Target, a pilin from Gammaproteobacteria: MQRAHAEVAAYKSAVEEYLSKGQTSITNTELGYTPSNVTATAGGDIASFIADGSGSLEVTMGGNASPLVSGARITVLRSAEGVWSCDVDESGAASWRDSYMPAGCF

Starting binder, a nanobody: DVQLVESGGGLVQPGGSLRLSCAASGFISSDYVLGWFRQAPGKEREFIGGIKLEKGSIYYAVSVKGRFTISRDNSKNTLYLQMNSLRPEDTAVYYCAAIKKLSSYGLIVKYYWGQGTLVTVSS

The two are predicted to dock like this:
């Protein structure tokens, strides 16, 4: 969990650069997104942003990740004001425990 | 529409305690996260703790874990932040927030913010 969060969070600065240019449609290629061996294969772009600058980067746990967390989704969120947060949707993970939560995520 | 009003900020000495309140009004369903953020002068606004309403799970930032406690009044839409063992680096404007993810097809996020309440930790 913590590694996947850290890898996704590393893309924040690229997002900020594209948003500063007025670009909200940001492809995996433009991000320089490299799939992680602990996340599922992305079915499309991980970034979703709208004109006010709000949006998210989202990945799903998979690949070589533990079966205990596989299926959980990590969403790194941005508010319109540029405040970043982290959400974990554990509903896809079969045996979720709160101790799996990355530091600073909710 | 969600409206949030913080209260309880003030000046406190290092090692002291303070309790903040956030009165929430408007429609708040179980898919919201209610939480606290803070912004020190010249810094970015940061998450410090929150409650996911669906399960009541509470999460804290590392910088405040063990010192700050979040609670809700069962009979009201009021969120509390109990701050103990305060340090000068806790000086900031504290914001209450309500956060909702709006769509499973394109992730759209709505943040509702209060006006903020200033906490100053100084001798």
């Amino acid at each position: 969990m913590q590694r996947a969060h850290a890898e996704v969070a590393a893309y924040k600065s690229a997002v900020e650069e594209y948003l500063s240019k007025g670009q909200t449609s940001i492809t995996n290629t433009e991000l320089g997104y490299t799939p992680s061996n602990v996340t599922a294969t992305a079915g499309g772009d991980i970034a979703s942003f709208i004109a006010d600058g709000s949006g998210s980067l989202e990945v799903t746990m998979g690949g070589n990740a533990s079966p205990l967390v596989s299926g959980a989704r990590i969403t790194v969120l941005r508010s319109a004001e540029g405040v970043w947060s982290c959400d974990v949707d554990e509903s896809g993970a079969a045996s979720w425990r709160d101790s799996y939560m990355p530091a600073g995520c909710f | 529409d969600v409206q949030l009003v913080e209260s309880g900020g003030g000046l406190v000495q290092p090692g002291g305690s303070l309790r903040l309140s956030c009165a929430a009004s408007g429609f708040i369903s179980s898919d919201y996260v209610l939480g606290w953020f803070r912004q020190a002068p010249g810094k970015e606004r940061e998450f410090i703790g929150g409650i996911k309403l669906e399960k009541g799970s509470i999460y804290y930032a590392v910088s405040v874990k063990g010192r700050f406690t979040i609670s809700r009044d069962n009979s009201k839409n009021t969120l509390y932040l109990q701050m103990n063992s305060l340090r000068p680096e806790d000086t900031a404007v504290y914001y209450c927030a309500a956060i909702k993810k709006l769509s499973s097809y394109g992730l759209i996020v709505k943040y509702y913010w209060g006006q903020g309440t200033l906490v100053t930790v100084s001798s």

The site lies mainly on the pilin's strands. It offers nonpolar surface at Leu77, Val83 and the loop residue Phe106, and negative charge at Asp52, Glu58, Asp87 and Glu90. The nanobody meets it with its three binding loops (CDR1 to CDR3) and part of its framework.

All structures and binding outcomes here are computed, not measured. Numbering is sequential along each chain rather than by an antibody scheme. From here on, target residues are marked as such, and all others are the binder's. Each candidate is made from the current lead, initially the starting binder, and its edits are kept only if it takes the lead.

## Candidate 1

Problem: Val33 (CDR1) touches target Phe106, and Leu107 (CDR3) touches target Ser56 and Thr75. What happens with isoleucine in place of Val33 and tryptophan in place of Leu107?

Solution: The pair is predicted to weaken binding. No reliable pose emerges, so crowding by the larger side chains is only a guess.

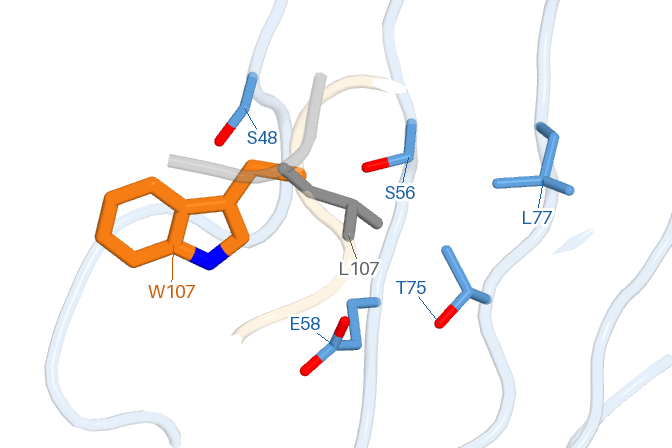
Tryptophan (orange) in place of Leu107 (gray), with target residues in blue, including Ser56 and Thr75. Each close-up shows one of several predicted models, with close polar atoms joined by dashes; the text counts only contacts that most of the models share.

## Candidate 2

Problem: Ser57 (CDR2) grazes target Asp98, while Val109 (CDR3) rests on target Leu77. What does asparagine in place of each do?

Solution: Predicted binding is essentially unchanged. Asn57 hydrogen-bonds to target Asp98 and Asn109 still meets target Leu77, but Leu107 leaves target Thr75. Gain and loss may cancel.

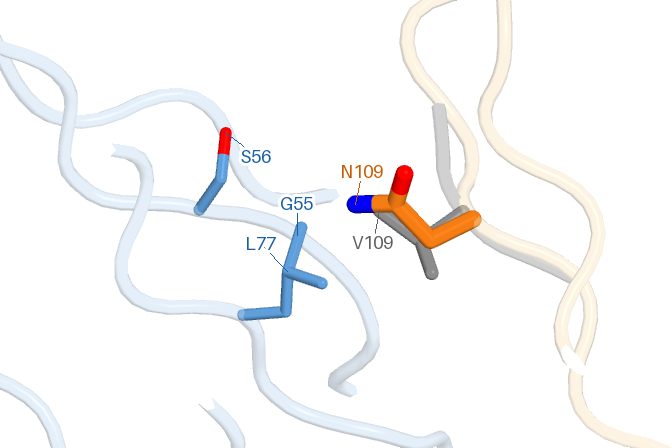
Asparagine in place of Val109, with target Gly55, Ser56 and Leu77.

## Candidate 3

Problem: In CDR3, Ser103 has no steady partner, while Tyr111 lies against target Leu77, Arg78 and Ser79 and hydrogen-bonds to target Ser85. What follows from arginine in place of Ser103 and phenylalanine in place of Tyr111?

Solution: These edits are predicted to boost binding, and this becomes the current lead. Arg103 forms a salt bridge with target Glu58, despite the like charge of target Arg73 nearby. Phe111 keeps the ring's packing without the hydrogen bond, and Lys101 settles against target Thr75 and Leu77. The charge pair and added packing plausibly help, though neither edit is tested alone.

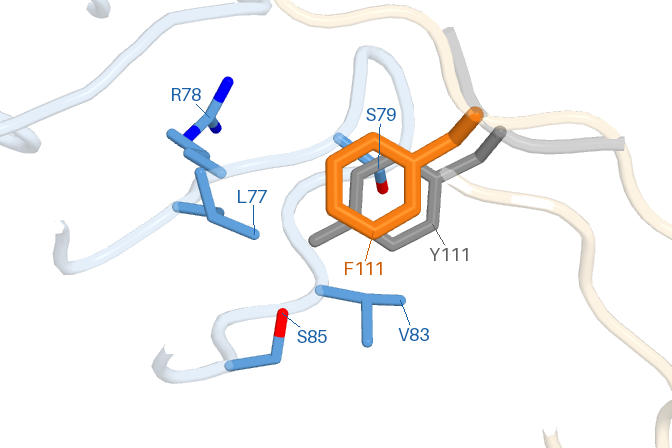
Phenylalanine in place of Tyr111, with target Leu77, Arg78, Ser79 and Ser85.

## Candidate 4

Problem: In CDR3, Ser104 makes no lasting contact, and Phe111 covers target Leu77, Arg78 and Ser79. How do proline in place of Ser104 and tyrosine in place of Phe111 fare?

Solution: This is expected to be a much weaker binder. Tyr111 regains the bond to target Ser85 but leaves target Leu77 and Arg78, and Lys101 loses target Thr75 and Leu77. Pro104 has no steady partner. Either its rigidity or the restored hydroxyl may shift the loop.

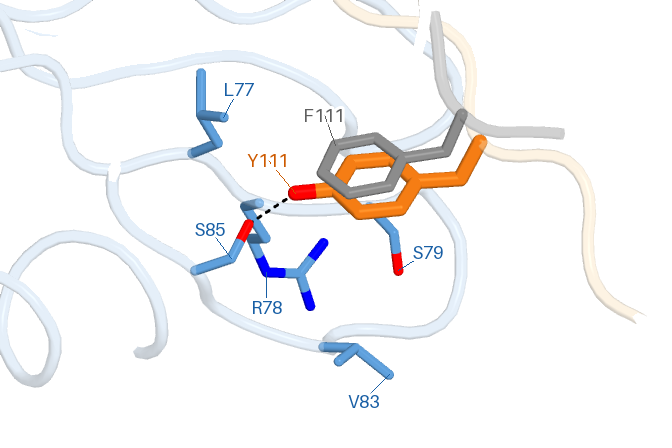
Tyrosine in place of Phe111, with target Leu77, Ser79 and Ser85.

## Candidate 5

Problem: Tyr59 (CDR2) contacts target Asp98, Met101 and Phe106. Lys101 (CDR3) pairs with target Glu58 and Asp87 and touches target Thr75 and Leu77. What about leucine in place of Tyr59 and histidine in place of Lys101?

Solution: Together they are predicted to diminish binding sharply. Leu59 retains only target Phe106, and His101 keeps its packing but neither salt bridge. Shorter and mostly uncharged, histidine probably suits these acids poorly, though both edits may contribute.

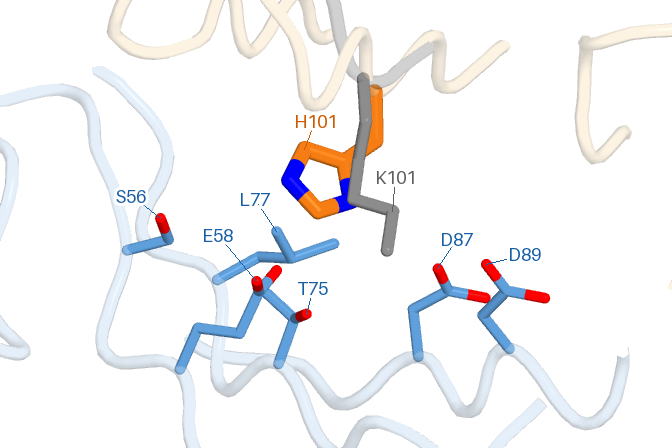
Histidine in place of Lys101, with target Glu58, Thr75, Leu77 and Asp87.

## Candidate 6

Problem: Neither Asp31 (CDR1) nor Leu102 (CDR3) steadily touches the target. What comes of isoleucine in place of Asp31 and tyrosine in place of Leu102?

Solution: The candidate is expected to be a stronger binder and becomes the current lead. Neither new residue makes steady contact, so the effect seems indirect. Tyr32 gains a hydrogen bond to target Asp87 and Ile99 reaches target Leu77, while Tyr59 and Lys101 lose some contacts. The loops may settle differently, or shedding a negative charge may suit this acidic surface.

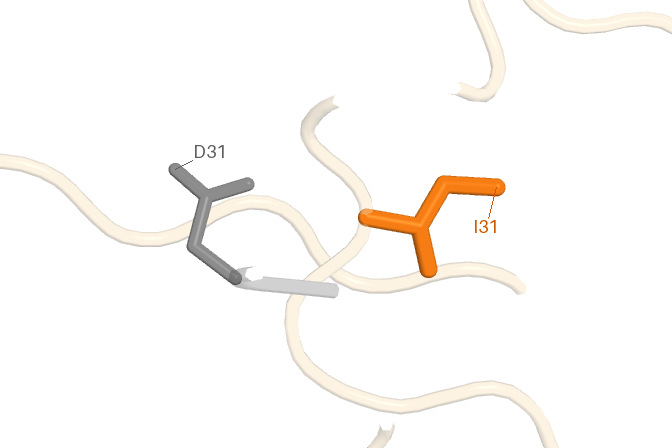
Isoleucine in place of Asp31, with the old binder laid onto the new pose and no target residue near enough to draw.

## Candidate 7

Problem: In CDR3, Arg103 pairs with target Glu58, and Leu107 only brushes target Ser48, Ser56, Glu58 and Thr75. What happens with glycine in place of Arg103 and isoleucine in place of Leu107?

Solution: The edits are predicted to weaken binding greatly. The Arg103 salt bridge disappears, as does one between Lys110 and target Asp52, and Ile107 merely grazes target Ser48. Glycine may loosen the loop as well as removing a charge.

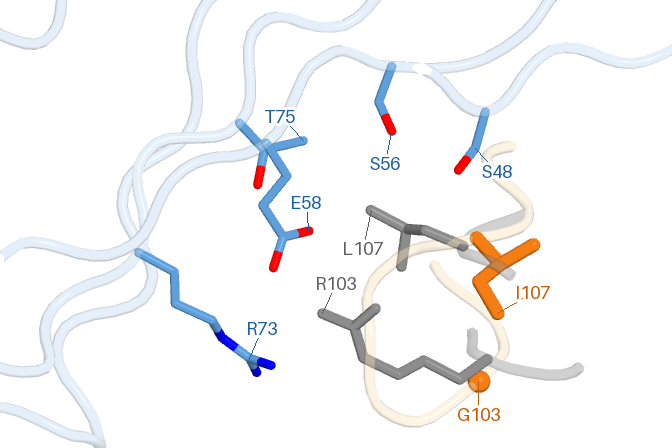
Glycine in place of Arg103 and isoleucine in place of Leu107, with target Ser48, Glu58 and Arg73.

## Candidate 8

Problem: Leu107 touches the target lightly, while Lys110 (CDR3) pairs with target Asp52. How do isoleucine in place of Leu107 and proline in place of Lys110 fare?

Solution: A far weaker binder is expected. Ile107 meets target Glu58, but Pro110 has no partner, and Val109 loses its backbone hydrogen bond to target Ser54. Proline probably costs both a charge pair and the local backbone shape.

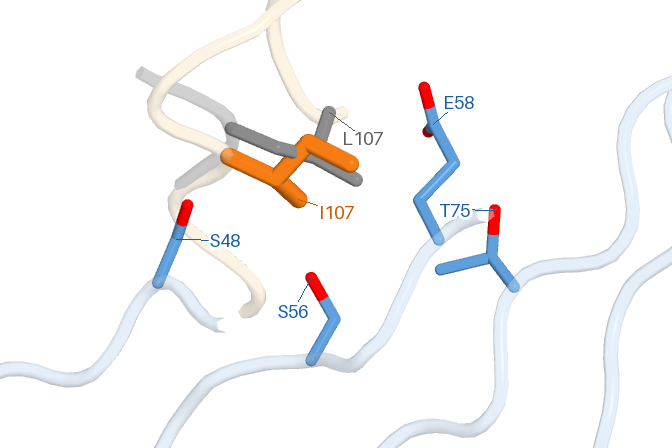
Isoleucine in place of Leu107, with target Ser56, Glu58 and Thr75.

## Candidate 9

Problem: With Arg103 bridging to target Glu58 and Leu107 skimming the surface, what follows from serine in place of Arg103 and isoleucine in place of Leu107?

Solution: This is predicted to diminish binding. Ile107 gains packing and a backbone hydrogen bond at target Ser56, apparently too little to repay the lost salt bridge.

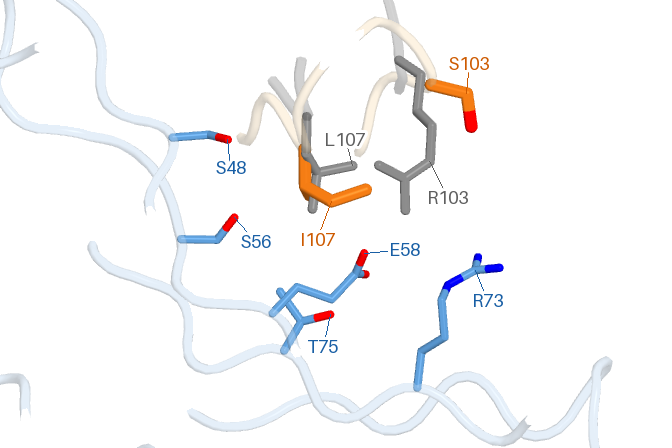
Serine in place of Arg103 and isoleucine in place of Leu107, with target Ser56, Glu58 and Arg73.

## Candidate 10

Problem: Tyr59 rests on target Met101 and Phe106, and Val109 contacts target Ser54, Gly55 and Leu77. What about glycine in place of Tyr59 and tyrosine in place of Val109?

Solution: Predicted binding stays about level, and the current lead stands. Gly59 only grazes target Cys105, and Lys110 loses its salt bridge. Tyr109, however, spreads over target Ser56, Thr75, Leu77 and Asp87, hydrogen-bonding to the last, which may offset the losses.

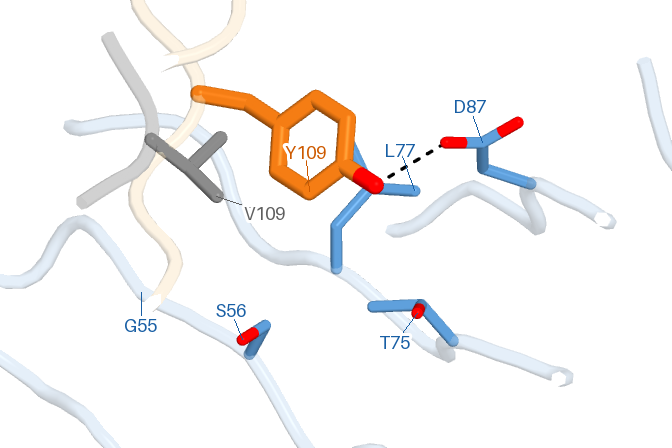
Tyrosine in place of Val109, with target Ser56, Thr75, Leu77 and Asp87.

## Candidate 11

Problem: Arg103 pairs with target Glu58, and Phe111 lies along target Leu77, Arg78 and Ser79. What comes of tyrosine in place of Arg103 and glycine in place of Phe111?

Solution: The pair is predicted to weaken binding severely. The pose is too uncertain to read, but removing both a charge and a packing ring is a plausible cause.

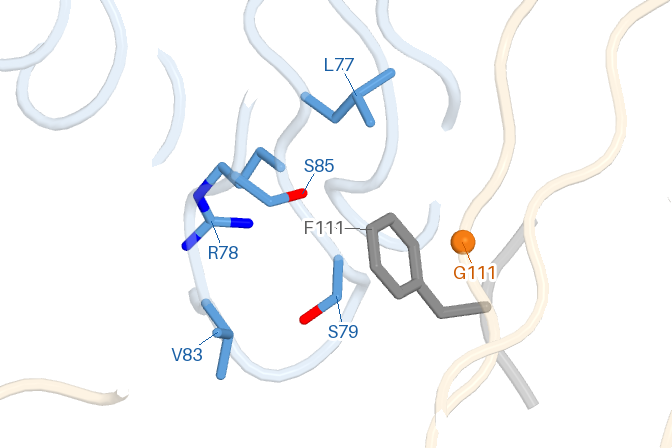
Glycine in place of Phe111, with target Leu77, Arg78 and Ser79.

## Candidate 12

Problem: Ile31 has no steady partner, whereas Arg103 reaches target Glu58. What does serine in place of each do?

Solution: The result is expected to be a much weaker binder. Neither serine holds a contact, Tyr32 leaves target Asp87, and Ile99 leaves target Leu77. Those contacts arrived with candidate 6, so beyond the lost salt bridge, removing Ile31 may unsettle the loops.

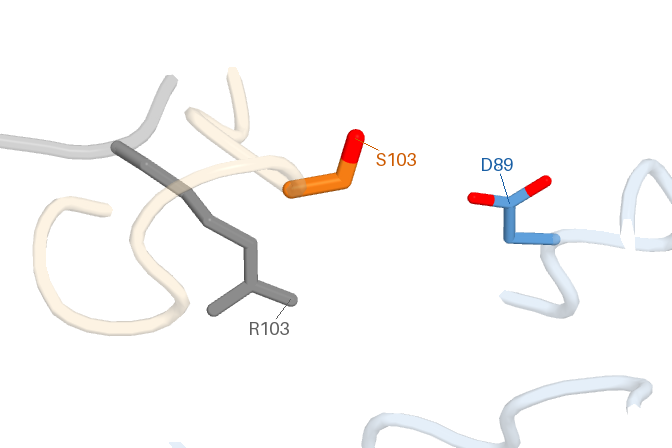
Serine in place of Arg103, with target Asp89 and the old binder laid onto the new pose.

## Candidate 13

Problem: Lys55 (CDR2) pairs with target Glu90, and Lys101 with target Asp87. What happens with serine in place of Lys55 and glutamine in place of Lys101?

Solution: These edits are predicted to diminish binding greatly. Both salt bridges vanish, and although Lys52 picks up target Glu90, neutral side chains seem poor substitutes opposite these acids.

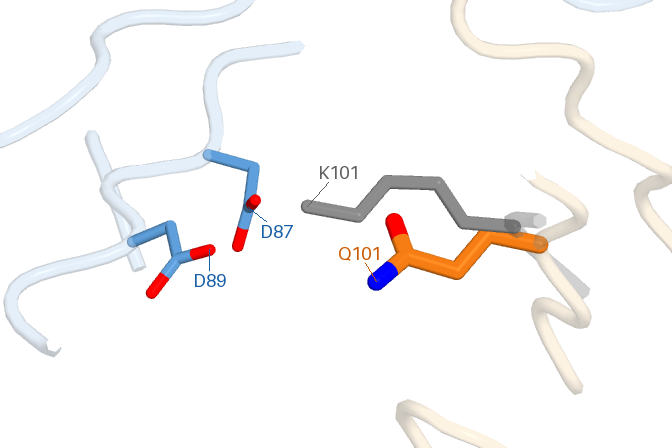
Glutamine in place of Lys101, with target Asp87 and Asp89.

## Candidate 14

Problem: Tyr32 (CDR1) leans on and hydrogen-bonds to target Asp87, while Lys55 pairs with target Glu90. How do valine in place of Tyr32 and asparagine in place of Lys55 fare?

Solution: This is expected to be a far weaker binder. Val32 hardly reaches target Asp87, Asn55 offers target Glu90 only a hydrogen bond, and Glu54 sits near the like-charged target Asp89. A poorer match to this acidic patch is the likely cause.

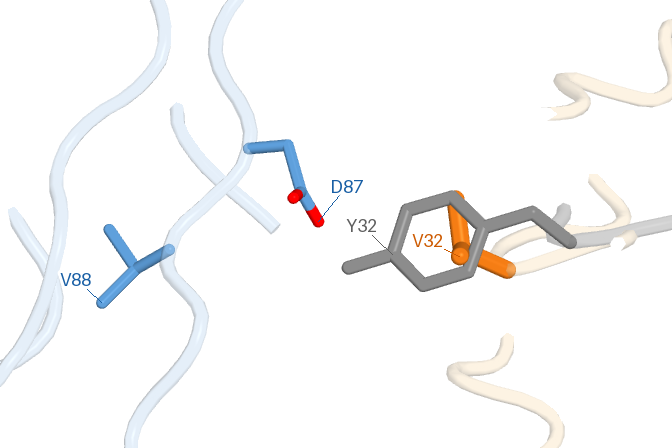
Valine in place of Tyr32, with target Asp87 and Val88.

## Candidate 15

Problem: Arg103 pairs with target Glu58, which Leu107 only brushes. What follows from threonine in place of Arg103 and isoleucine in place of Leu107?

Solution: The combination is predicted to weaken binding. Ile107 lies against target Ser56, Glu58 and Thr75, but Thr103 finds no partner. Again, extra packing seems not to replace the charge pair.

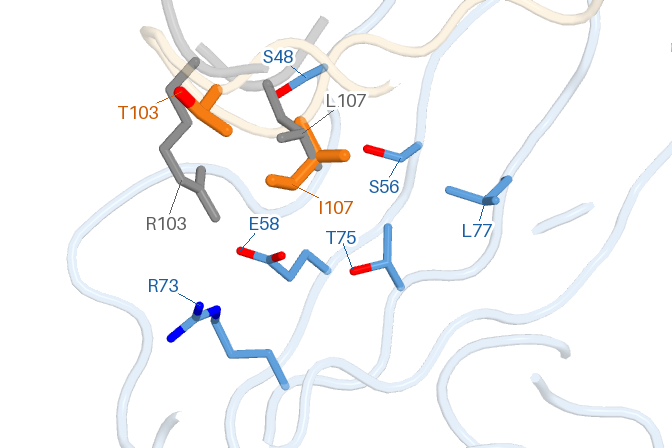
Threonine in place of Arg103 and isoleucine in place of Leu107, with target Ser56, Glu58 and Thr75.

## Candidate 16

Problem: Val33 and Tyr59 both touch target Phe106, and Tyr59 also reaches target Met101. What about alanine in place of Val33 and leucine in place of Tyr59?

Solution: They are predicted to diminish binding sharply. Both still touch target Phe106, but Leu59 trades target Met101 for target Gly104 and Cys105, and Ile99 loses target Leu77 and Phe106. Smaller side chains may enclose the target's ring less snugly.

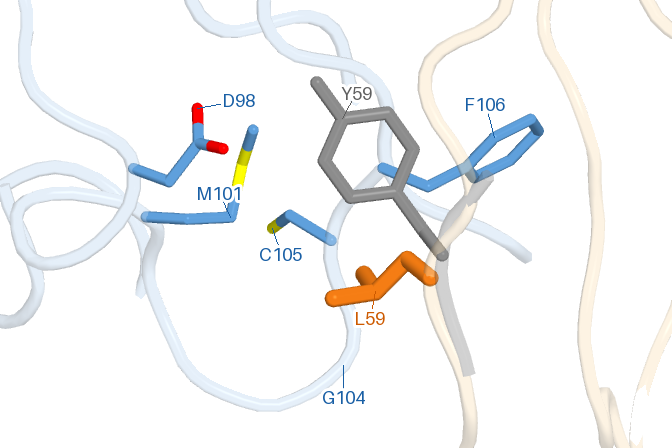
Leucine in place of Tyr59, with target Met101, Gly104, Cys105 and Phe106.

## Candidate 17

Problem: Lys52 (CDR2) pairs with target Asp87 and hydrogen-bonds to the backbone of target Val88 and Phe106, while Leu107 makes only glancing contacts. What comes of serine in place of Lys52 and threonine in place of Leu107?

Solution: A much weaker binder is expected. Thr107 gains hydrogen bonds to target Ser56 and Glu58, but Ser52 holds nothing, and Lys101 also loses its bridge to target Asp87. Lys52 probably anchors a network that serine is too short to reach.

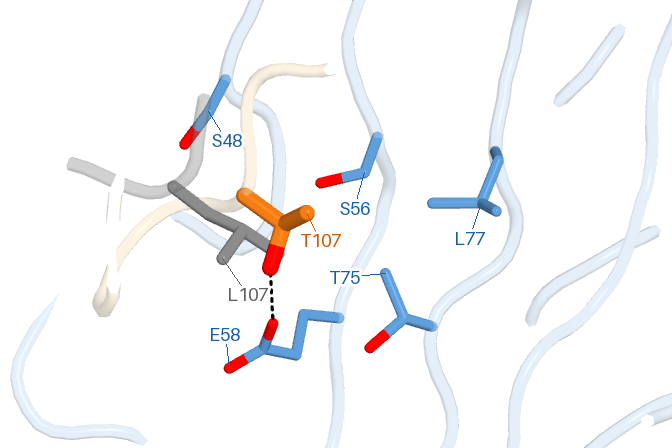
Threonine in place of Leu107, with target Ser56, Glu58 and Thr75.

## Candidate 18

Problem: In CDR3, Gly106 grazes target Ser48, and Leu107 skims the surface around target Glu58. What happens with valine in place of Gly106 and aspartate in place of Leu107?

Solution: This is predicted to weaken binding. Val106 has no steady contact, and Asp107 brings negative charge close to target Glu58. Repulsion, lost backbone freedom or both may be responsible.

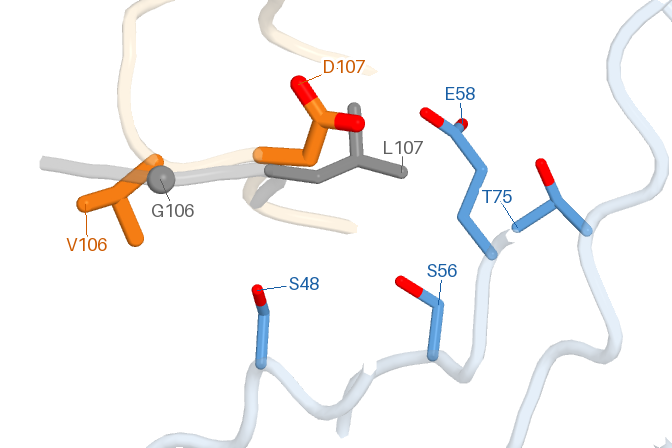
Valine in place of Gly106 and aspartate in place of Leu107, with target Ser48 and Glu58.

## Candidate 19

Problem: Tyr32 hydrogen-bonds to target Asp87, and Leu107 touches the target lightly. How do histidine in place of Tyr32 and isoleucine in place of Leu107 fare?

Solution: Predicted binding is about the same, so neither edit is kept. His32 preserves the bond and packing at target Asp87, suggesting that another polar ring can serve. Ile107 and Lys101 engage target Glu58, while Trp113 leaves target Ser79.

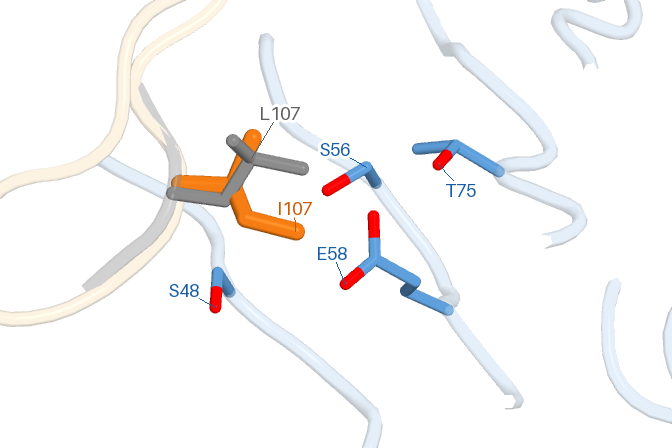
Isoleucine in place of Leu107, with target Ser48, Ser56, Glu58 and Thr75.

## The final design

Candidate 6 is the best overall and is expected to be a much stronger binder than the start. It carries isoleucine in place of Asp31, tyrosine in place of Leu102, arginine in place of Ser103 and phenylalanine in place of Tyr111.

Final sequence: DVQLVESGGGLVQPGGSLRLSCAASGFISSIYVLGWFRQAPGKEREFIGGIKLEKGSIYYAVSVKGRFTISRDNSKNTLYLQMNSLRPEDTAVYYCAAIKKYRSYGLIVKFYWGQGTLVTVSS

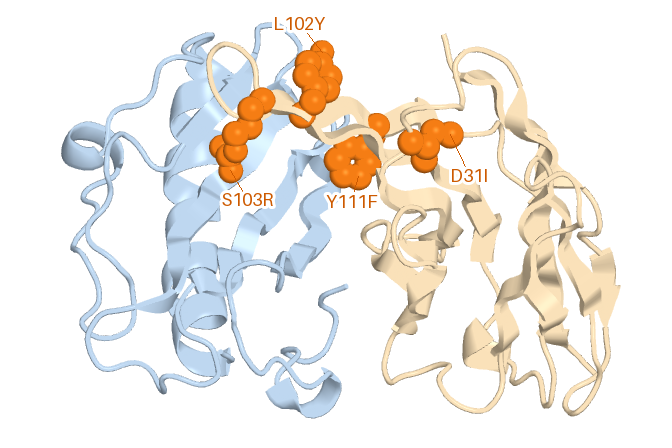
The final complex, with the target pale blue, the binder pale orange and the side chains that differ from the start as orange spheres.

## What this target wants

Because the edits come in pairs, preferences at single positions are inferences. Above all, the predictions favor long, positive side chains facing the target's acids: Lys52 and Lys101 at target Asp87, Lys55 at target Glu90, Arg103 at target Glu58, and Lys110 at target Asp52. Every candidate that replaces one is predicted to bind more weakly.

They also favor a hydrogen-bonding ring at position 32, phenylalanine at 111 beside target Leu77, and close packing around target Phe106 from Val33, Phe47, Tyr59 and Ile99. Among these candidates, losing Tyr59 is tolerated only alongside tyrosine at 109. Framework residues Phe37, Arg45 and Trp113 cover target Val83 but are untested, while Ile31 and Tyr102 are favored as a pair without steady contacts of their own.

The predictions argue against negative charge near target Glu58, shrinking both Val33 and Tyr59, and new prolines or glycines at the CDR3 positions tried. Position 107 appears to accept leucine or isoleucine, but extra contacts there do not make up for a lost salt bridge.